Nanobody substitutions against a catechol 2,3-dioxygenase-like enzyme

The target is a catechol 2,3-dioxygenase-like lactoylglutathione lyase family enzyme, or one domain of it: MERHQGRLIDHVHLRVSDLEASRRFYRAVLQALGHDFTSESAEHFACDELWVDQAEGPVSRVHLAFQAKNRESVHAFHAAALSAGGQDNGGPGERSYHPGYYAAFAFDPDGHNIEAAHHGPRERSASSVVVTAAGSG

The starting nanobody, numbered sequentially along the chain: QVQLQESGGGLVQAGGSLRLSCAASGYTSSIDYTGWYRQAPGKEREFVAAILRGGGTGYADSVKGRFTISRDNAKNTVYLQMNSLKPEDTAVYYCAAYSLASGGNLYWGQGTQVTVSS

Here is the predicted structure of the unmutated complex.
Amino acid sequence: MERHQGRLIDHVHLRVSDLEASRRFYRAVLQALGHDFTSESAEHFACDELWVDQAEGPVSRVHLAFQAKNRESVHAFHAAALSAGGQDNGGPGERSYHPGYYAAFAFDPDGHNIEAAHHGPRERSASSVVVTAAGSG
Amino acid sequence: QVQLQESGGGLVQAGGSLRLSCAASGYTSSIDYTGWYRQAPGKEREFVAAILRGGGTGYADSVKGRFTISRDNAKNTVYLQMNSLKPEDTAVYYCAAYSLASGGNLYWGQGTQVTVSS
């Protein structure tokens, strides 16, 4: 059975109450998963599909799950989250969602439920989709 | 490529203190975090505390306020100061180090027994 990933969501825009607290949290958890910010300024940070900036009104309310390449990185995500201003919402472990589902959860500084998930034995057709600009003409 | 050696475990009465040490060798500059986990008989290994390369620290709720993790970079050693110990803290304590540069590996020590008697 095949499942498609990556063709529906173009980006996620997360609005946060304290941009610097969120910058510290997301830098730590994304680095633990093997990612650096793809852009950054005093007013925002971004990593691939994720854009984060300061809310001028209500903050976002979302559950996001990041992909983890192995069980070890799920442990690293959890430790990083708790060491960078996050709150524990479930330590690394198997989950009953399907066989091999291994995940950890933490609340970010605004209470967003952030997860890292590894799905056990699966084949992926590629590690990512590479999008390049089309030439003109 | 990272080796970890725990020490400092032992038998202690409830309310007592112990300090665990985790000495790292090998590619220690590649370590992104060092942490402590523990495993009681018949239970899953659980997170206790971690310290990140940048100095941030995190603790499991069950140990907050009683345990303190710290690091001596000159000795490549991470410490876990355990105060106000309870019988439920009885477990084998494992040091773990994570290195993304070494392929995203989680390196484990051999473990040190902590036994808290009532």
């Amino acid at each position: 059975m095949e499942r498609h990933q990556g063709r529906l969501i173009d980006h996620v825009h997360l609005r946060v109450s304290d941009l610097e607290a969120s910058r510290r949290f997301y830098r730590a958890v994304l680095q633990a998963l093997g990612h650096d910010f793809t852009s950054e300024s005093a007013e925002h940070f971004a990593c691939d599909e994720l854009w984060v900036d300061q809310a001028e009104g209500p903050v976002s309310r979302v559950h996001l799950a990041f992909q983890a390449k192995n069980r070890e990185s799920v442990h690293a995500f959890h430790a990083a989250a708790l060491s960078a201003g996050g709150q524990d919402n479930g330590g690394p472990g198997e989950r009953s969602y399907h066989p091999g589902y291994y995940a950890a959860f933490a609340f970010d500084p605004d209470g967003h439920n952030i997860e890292a998930a590894h799905h056990g034995p699966r084949e992926r057709s590629a590690s990512s989709v590479v999008v390049t600009a089309a030439g003109s003409g | 490529q990272v080796q970890l050696q725990e020490s400092g475990g032992g038998l202690v009465q409830a309310g007592g203190s112990l300090r665990l040490s985790c000495a790292a060798s090998g590619y220690t500059s590649s370590i992104d975090y060092t942490g402590w986990y523990r495993q009681a008989p018949g239970k899953e290994r659980e997170f206790v505390a971690a310290i990140l390369r940048g100095g941030g620290t995190g603790y499991a709720d069950s140990v907050k306020g009683r345990f303190t993790i710290s690091r001596d970079n000159a000795k490549n050693t991470v410490y876990l100061q355990m105060n106000s110990l309870k019988p439920e803290d009885t477990a084998v304590y494992y040091c773990a180090a994570y290195s993304l540069a070494s392929g995203g590996n989680l390196y484990w020590g051999q473990g040190t027994q902590v036994t808290v008697s009532s």

All structures here are computed, and the effect of each substitution is predicted rather than measured.

Round 1. Y33E+T57I+Y98L alters all three binding loops. In CDR1, Tyr33 rests on the target's Ala76 and Ala79; in CDR2, Thr57 grazes target Leu82 and Ser83; in CDR3, Tyr98 lies against target Ala32 and Ala76 and hydrogen-bonds to the Ala32 backbone. The modelled interface deteriorates sharply, with no reliable pose, and the starting design remains the parent. Alanines cannot compensate a buried charge, and leucine lacks tyrosine's hydroxyl, so either tyrosine replacement could be responsible.

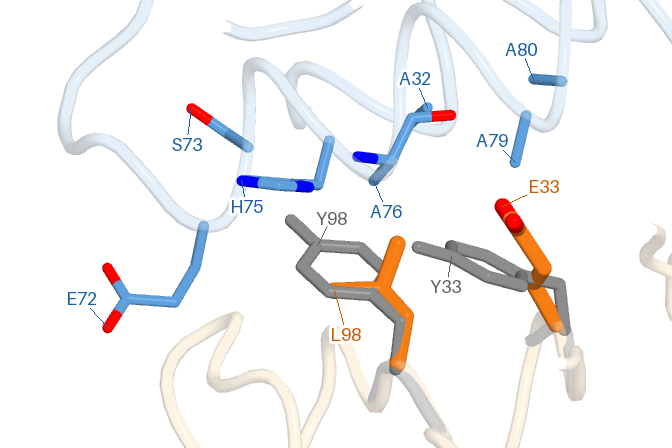
Y98L and Y33E laid onto the parent's pose, with old side chains gray, new ones orange, and target residues, including Ala32, Ala76 and Ala79, blue. Dashes in these pictures mark polar contacts in a single prediction; a bond that most other predictions lack is treated as absent in the text.

Round 2. G58E+L100E+L106Q replaces Gly58, which makes a backbone hydrogen bond with target Ser83, and two leucines: Leu100 against target Gly34, and Leu106 against target Glu72 and His75. The set is expected to reduce affinity greatly and is dropped. The nanobody cannot be placed with confidence, perhaps because of crowding at position 58 or the loss of nonpolar surface from CDR3.

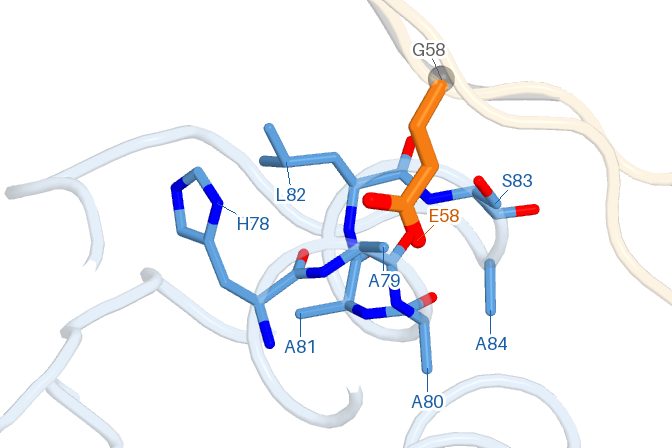
G58E laid onto the parent's pose, near target Ala79, Leu82 and Ser83.

Round 3. D32N+Y33F changes the binder's Asp32, which has no steady contact, and Tyr33, which covers target Ala76 and Ala79. The modelled interface improves, and this variant becomes the parent. In a shifted pose, Phe33 keeps both alanine contacts and Asn32 brushes target Ala32. A ring without a hydroxyl plausibly suits these methyl groups, although removing the neighbouring charge may matter as much.

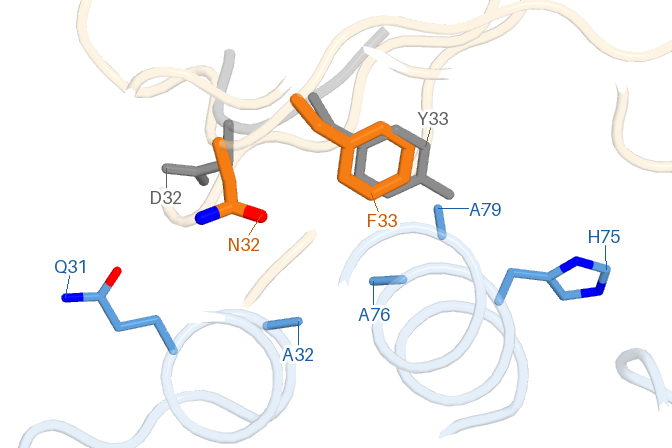
Y33F and D32N with target Gln31, Ala32, Ala76 and Ala79.

Round 4. G58E+L100I+L106F acts on the glycine bonded to target Ser83, on Leu100, now just reaching target Gln31, and on Leu106, beside target Glu72 and His75. It is expected to hurt badly, and the parent stays. No dependable pose emerges. Both CDR3 positions remain hydrophobic this time, so suspicion falls on the glutamate shared with round 2, though its effect is not isolated.

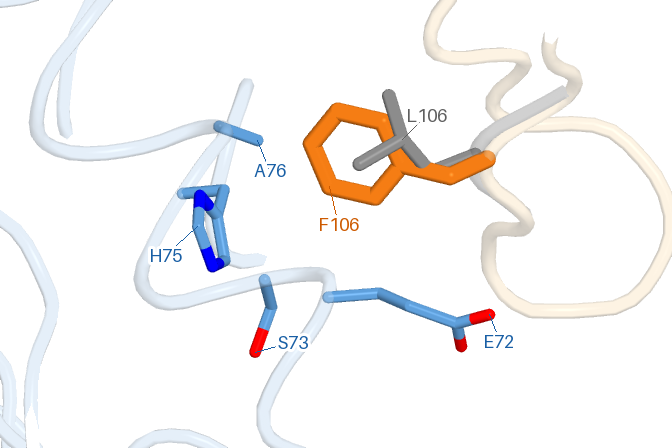
L106F overlaid on the parent's pose, with target Glu72, His75 and Ala76.

Round 5. G58E+G104H gives side chains to two glycines: Gly58 at target Ser83, and Gly104, which skims the target's loop residues Lys69 and Asn70. Predicted affinity falls steeply, and the pair is discarded. The pose is again uncertain. A third loss involving G58E suggests that the binder's backbone approaches the target helix too closely to accommodate glutamate.

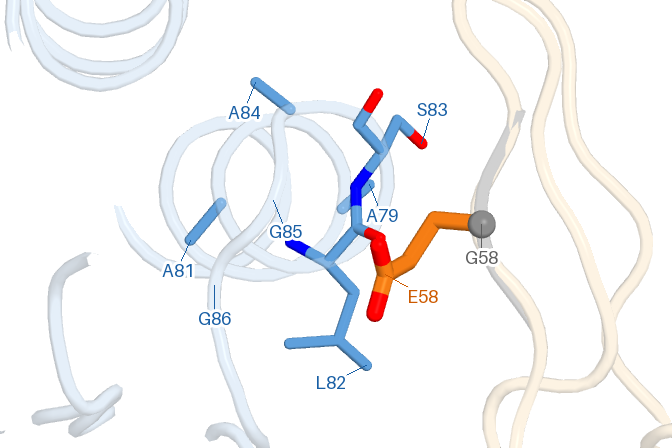
G58E overlaid on the parent's pose, with target Leu82, Ser83 and Ala84.

Round 6. T57L+G58I+G103W enlarges Thr57, lightly touching target Leu82 and Ser83, along with Gly58 and Gly103, which form backbone hydrogen bonds with target Ser83 and Lys69 respectively. The modelled interface deteriorates severely, leaving the parent in place. There is no trustworthy pose to inspect, but even uncharged bulk could push apart partners that must sit close to hydrogen-bond.

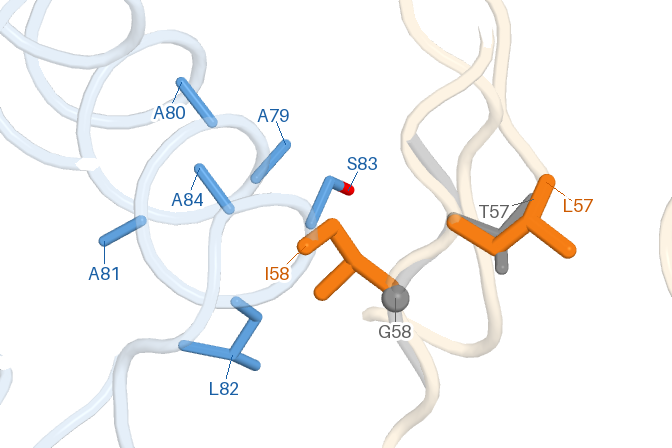
G58I and T57L on the parent's pose, beside target Ala79, Leu82 and Ser83.

Round 7. N32Q+A50L lengthens two marginal residues: Asn32, near target Ala32, and Ala50, near target Ala79 and Ser83. The modelled interface holds roughly steady in quality, and the parent is retained. The nanobody sits differently, however, with Leu50 against target His75 and Ala76 and Gln32 grazing target Gln31. It seems to trade one arrangement for another of similar merit.

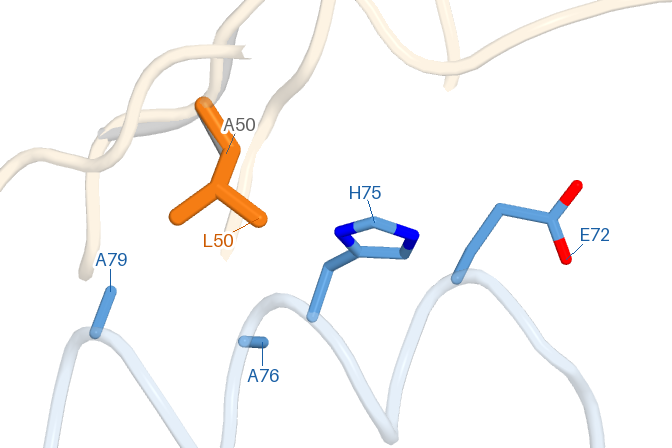
A50L with target Glu72, His75, Ala76 and Ala79, the parent laid onto the variant's pose.

Round 8. L52P+L100V+L106N replaces three leucines. Leu52 leans on target Ser83, Leu100 has a glancing contact with target Gln31, and Leu106 meets target Glu72 and His75. A large loss of affinity is predicted, and none is kept. No convincing pose remains. Proline may distort CDR2, while asparagine offers less nonpolar surface to the target helix.

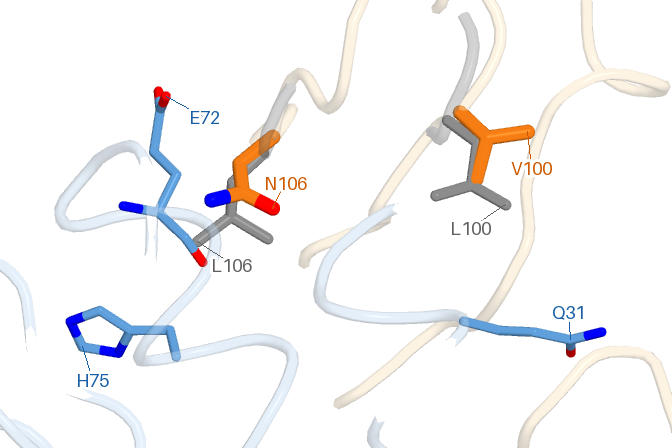
L106N and L100V on the parent's pose, with target Gln31, Glu72 and His75.

Round 9. N32R+Y98T+L106F changes Asn32, at the edge of target Ala32; Tyr98, which hydrogen-bonds to that alanine and also covers target Ala76; and Leu106, on target Glu72 and His75. The combination is expected to hurt greatly and is set aside. Its placement is unresolved. Threonine is probably too short to replace tyrosine's ring and hydroxyl, echoing round 1, but the other substitutions may contribute.

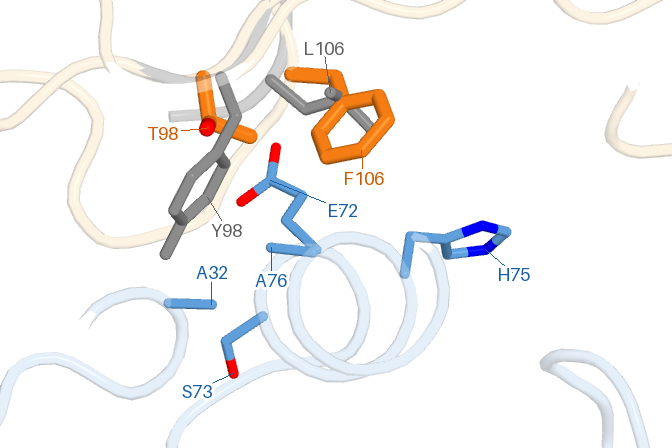
Y98T and L106F laid onto the parent's pose, near target Ala32, Glu72, His75 and Ala76.

Round 10. N32E+G56R puts charges at Asn32 and Gly56, which only brush target Ala32 and Ser83 respectively. The modelled interface deteriorates drastically, and the parent stands. With no credible pose, the cause is open, and such light contacts explain little. Arginine might be repelled by the target's nearby Arg24, or CDR2 might need glycine's conformational freedom.

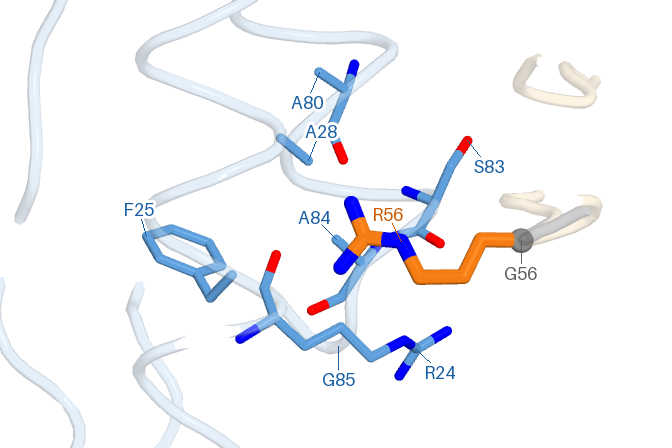
G56R overlaid on the parent's pose, with target Arg24, Ser83 and Ala84.

Round 11. N32L+T57S+G58W alters Asn32 and Thr57, in faint contact with target Ala32 and with target Leu82 and Ser83 respectively, plus Gly58, hydrogen-bonded to that serine. It is expected to reduce affinity heavily and is not adopted. The nanobody finds no settled position. Tryptophan, the largest side chain, would plausibly obstruct the close approach that glycine allows.

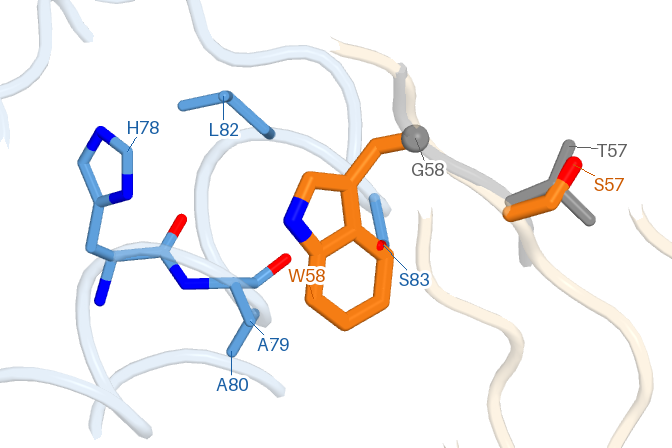
G58W and T57S on the parent's pose, beside target Ala79, Leu82 and Ser83.

Round 12. F33L+T34I+G54D changes Phe33, on target Ala76 and Ala79, and two residues without steady target contacts, Thr34 and Gly54. The set is expected to enhance affinity, and all three pass into the new parent. Leu33 keeps both alanines and adds target Ala80, Asp54 forms a salt bridge with target Arg24, and Ile34 still has no steady contact. Elsewhere, the binder's Tyr37 hydrogen-bonds to the backbone of target His75 and Leu52 reaches target Ala84, while Leu106 loses its packing against that histidine. The charge pair is an attractive explanation, but it cannot be separated from the repacking.

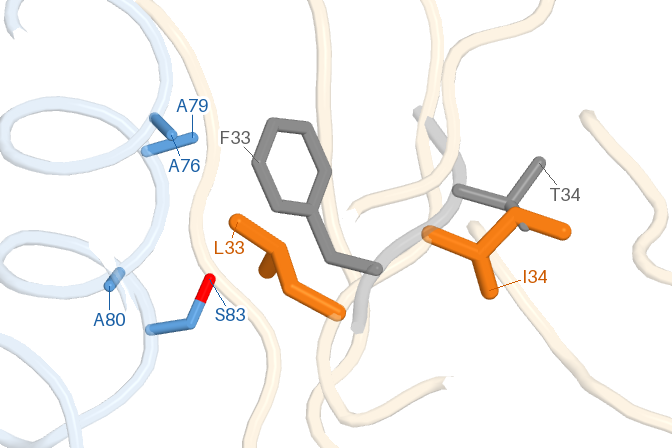
F33L and T34I with target Ala76, Ala79, Ala80 and Ser83.

Round 13. L33F+G58I replaces Leu33, on target Ala76, Ala79 and Ala80, and Gly58, still bonded to target Ser83. The modelled interface deteriorates, so the round 12 design remains the parent. In a different pose, Phe33 lies on target Ala79 and Leu82, and Ile58 contacts target Leu82 and Asp88 in place of the hydrogen bond. Since an earlier parent accommodates phenylalanine, isoleucine is the likelier cause of the displacement.

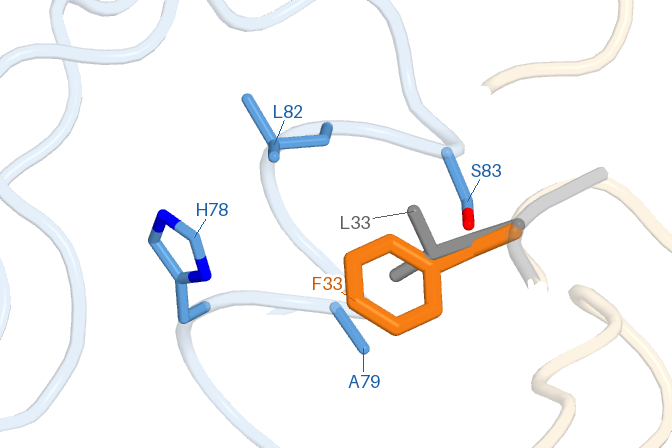
L33F with target His78, Ala79, Leu82 and Ser83, the parent laid onto the variant's pose.

Round 14. L33H+G56E+G103Y involves Leu33 on the target's alanine patch, Gly56 skimming target Arg24 and Ser83, and Gly103 with its backbone hydrogen bond to target Lys69. It is expected to hurt severely, and the parent is unchanged. No pose can be trusted. Polar histidine may be a poor match for methyl groups, and either glycine substitution could disturb its loop.

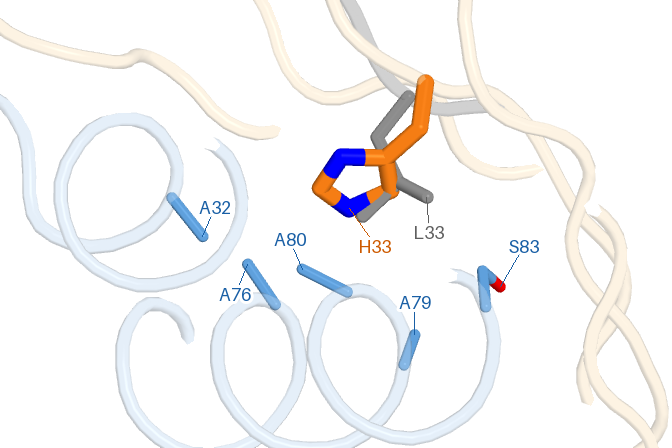
L33H overlaid on the parent's pose, with target Ala76, Ala79 and Ala80.

Round 15. G56T+Y98F+G103Y changes the same two glycines and Tyr98, which rests on target Ala32 and Ala76 and now hydrogen-bonds to the backbone of target Gln31 and Ala32. The modelled interface deteriorates greatly, and the variant is dropped. Phe98 lies against all three residues but cannot make the hydrogen bonds, Tyr103 has no steady contact, and Thr56 only grazes target Arg24 and Ser83. The Asp54 salt bridge, the Gly58 hydrogen bond and the contact of framework Phe47 with target His78 also vanish. Retained ring packing apparently cannot offset these losses, though no single substitution can be blamed.

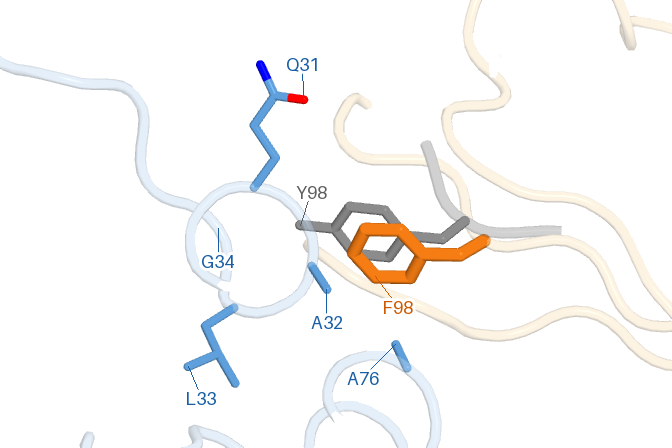
Y98F with target Gln31, Ala32, Gly34 and Ala76.

Round 16. N32D+G56S+G58M modifies Asn32, now just touching target Gln31; Gly56, close to target Arg24 and Ser83; and Gly58, bonded to that serine. Predicted affinity drops far below the parent's, and nothing is carried forward. The pose is indeterminate. Even flexible methionine may be too much at position 58, although the restored CDR1 charge or the serine could also cost something.

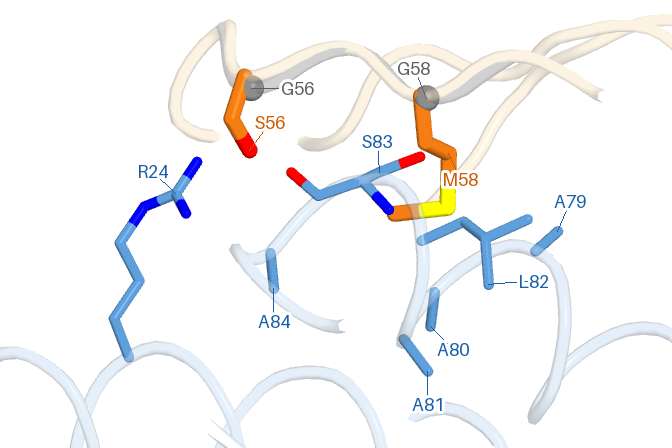
G58M and G56S on the parent's pose, near target Arg24, Leu82 and Ser83.

Round 17. A50N+Y98K replaces Ala50, which in this parent has a backbone hydrogen bond with target Ser83, and Tyr98, engaged with target Gln31, Ala32 and Ala76. The pair is expected to reduce affinity sharply, and the parent stays. No clear pose results. Lysine would bring a charge among alanines while giving up the ring, and asparagine may crowd the CDR2 contact.

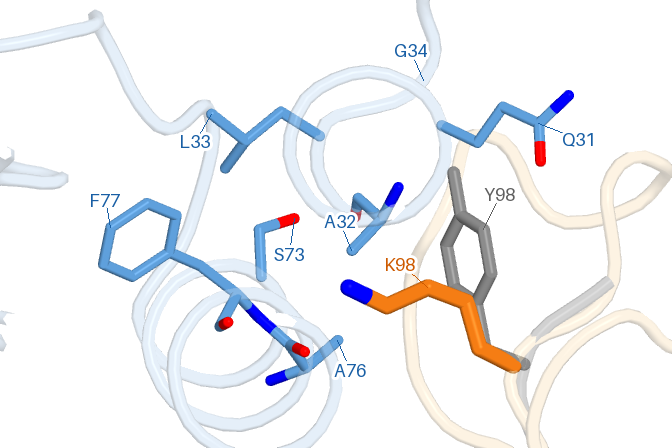
Y98K laid onto the parent's pose, with target Gln31, Ala32 and Ala76.

Round 18. L33F+L106F exchanges two leucines for rings: Leu33, on target Ala76, Ala79 and Ala80, and Leu106, on target Glu72. The modelled interface improves, and both are kept. Phe106 spans target Glu72, His75 and Ala76. Phe33 holds target Ala76 and Ala79 but gives up Ala80, and the binder's Tyr37 loses its hydrogen bond to target His75. Broader coverage of the helix by Phe106 may outweigh these losses, though neither substitution is tested alone. The losses in rounds 4 and 9, which also include L106F, may therefore reflect its companions or the earlier parent.

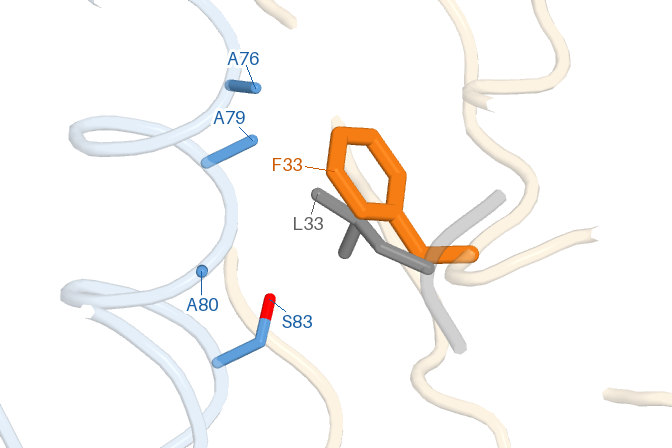
L33F with target Ala76, Ala79, Ala80 and Ser83.

The round 18 design is the best overall. It carries D32N+Y33F+T34I+G54D+L106F, and its confidently modelled interface is far better than that of the start.

Its sequence: QVQLQESGGGLVQAGGSLRLSCAASGYTSSINFIGWYRQAPGKEREFVAAILRDGGTGYADSVKGRFTISRDNAKNTVYLQMNSLKPEDTAVYYCAAYSLASGGNFYWGQGTQVTVSS

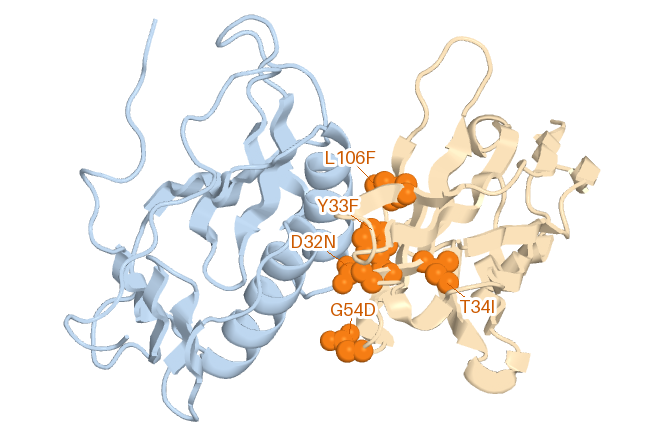
The whole final complex, with the target pale blue, the binder pale orange, and side chains that differ from the start as orange spheres.

The predictions favor a binder that covers the target's alanine-rich helix, from Glu72 to Ser83, with hydrophobic side chains. Binder position 33 suits phenylalanine or leucine over target Ala76 and Ala79. Phe106 covers target Glu72, His75 and Ala76, framework Phe47 covers target His78, Ala79 and Leu82, and Leu52 rests on target Ser83.

They also favor specific polar links around this packing: Tyr98 to the backbone of target Ala32, the Gly58 backbone to target Ser83, and Asp54 to target Arg24. The binder's Asp61 remains near the like-charged target Asp88, a possible liability that no round tests.

The changes to avoid, on these predictions, are adding a side chain at position 58, replacing Tyr98, placing charged or strongly polar residues at 33 or 106, and substituting the glycines at 56 and 103. Each appears only alongside other substitutions, so the case rests on recurrence, and it is strongest for keeping Gly58 and Tyr98.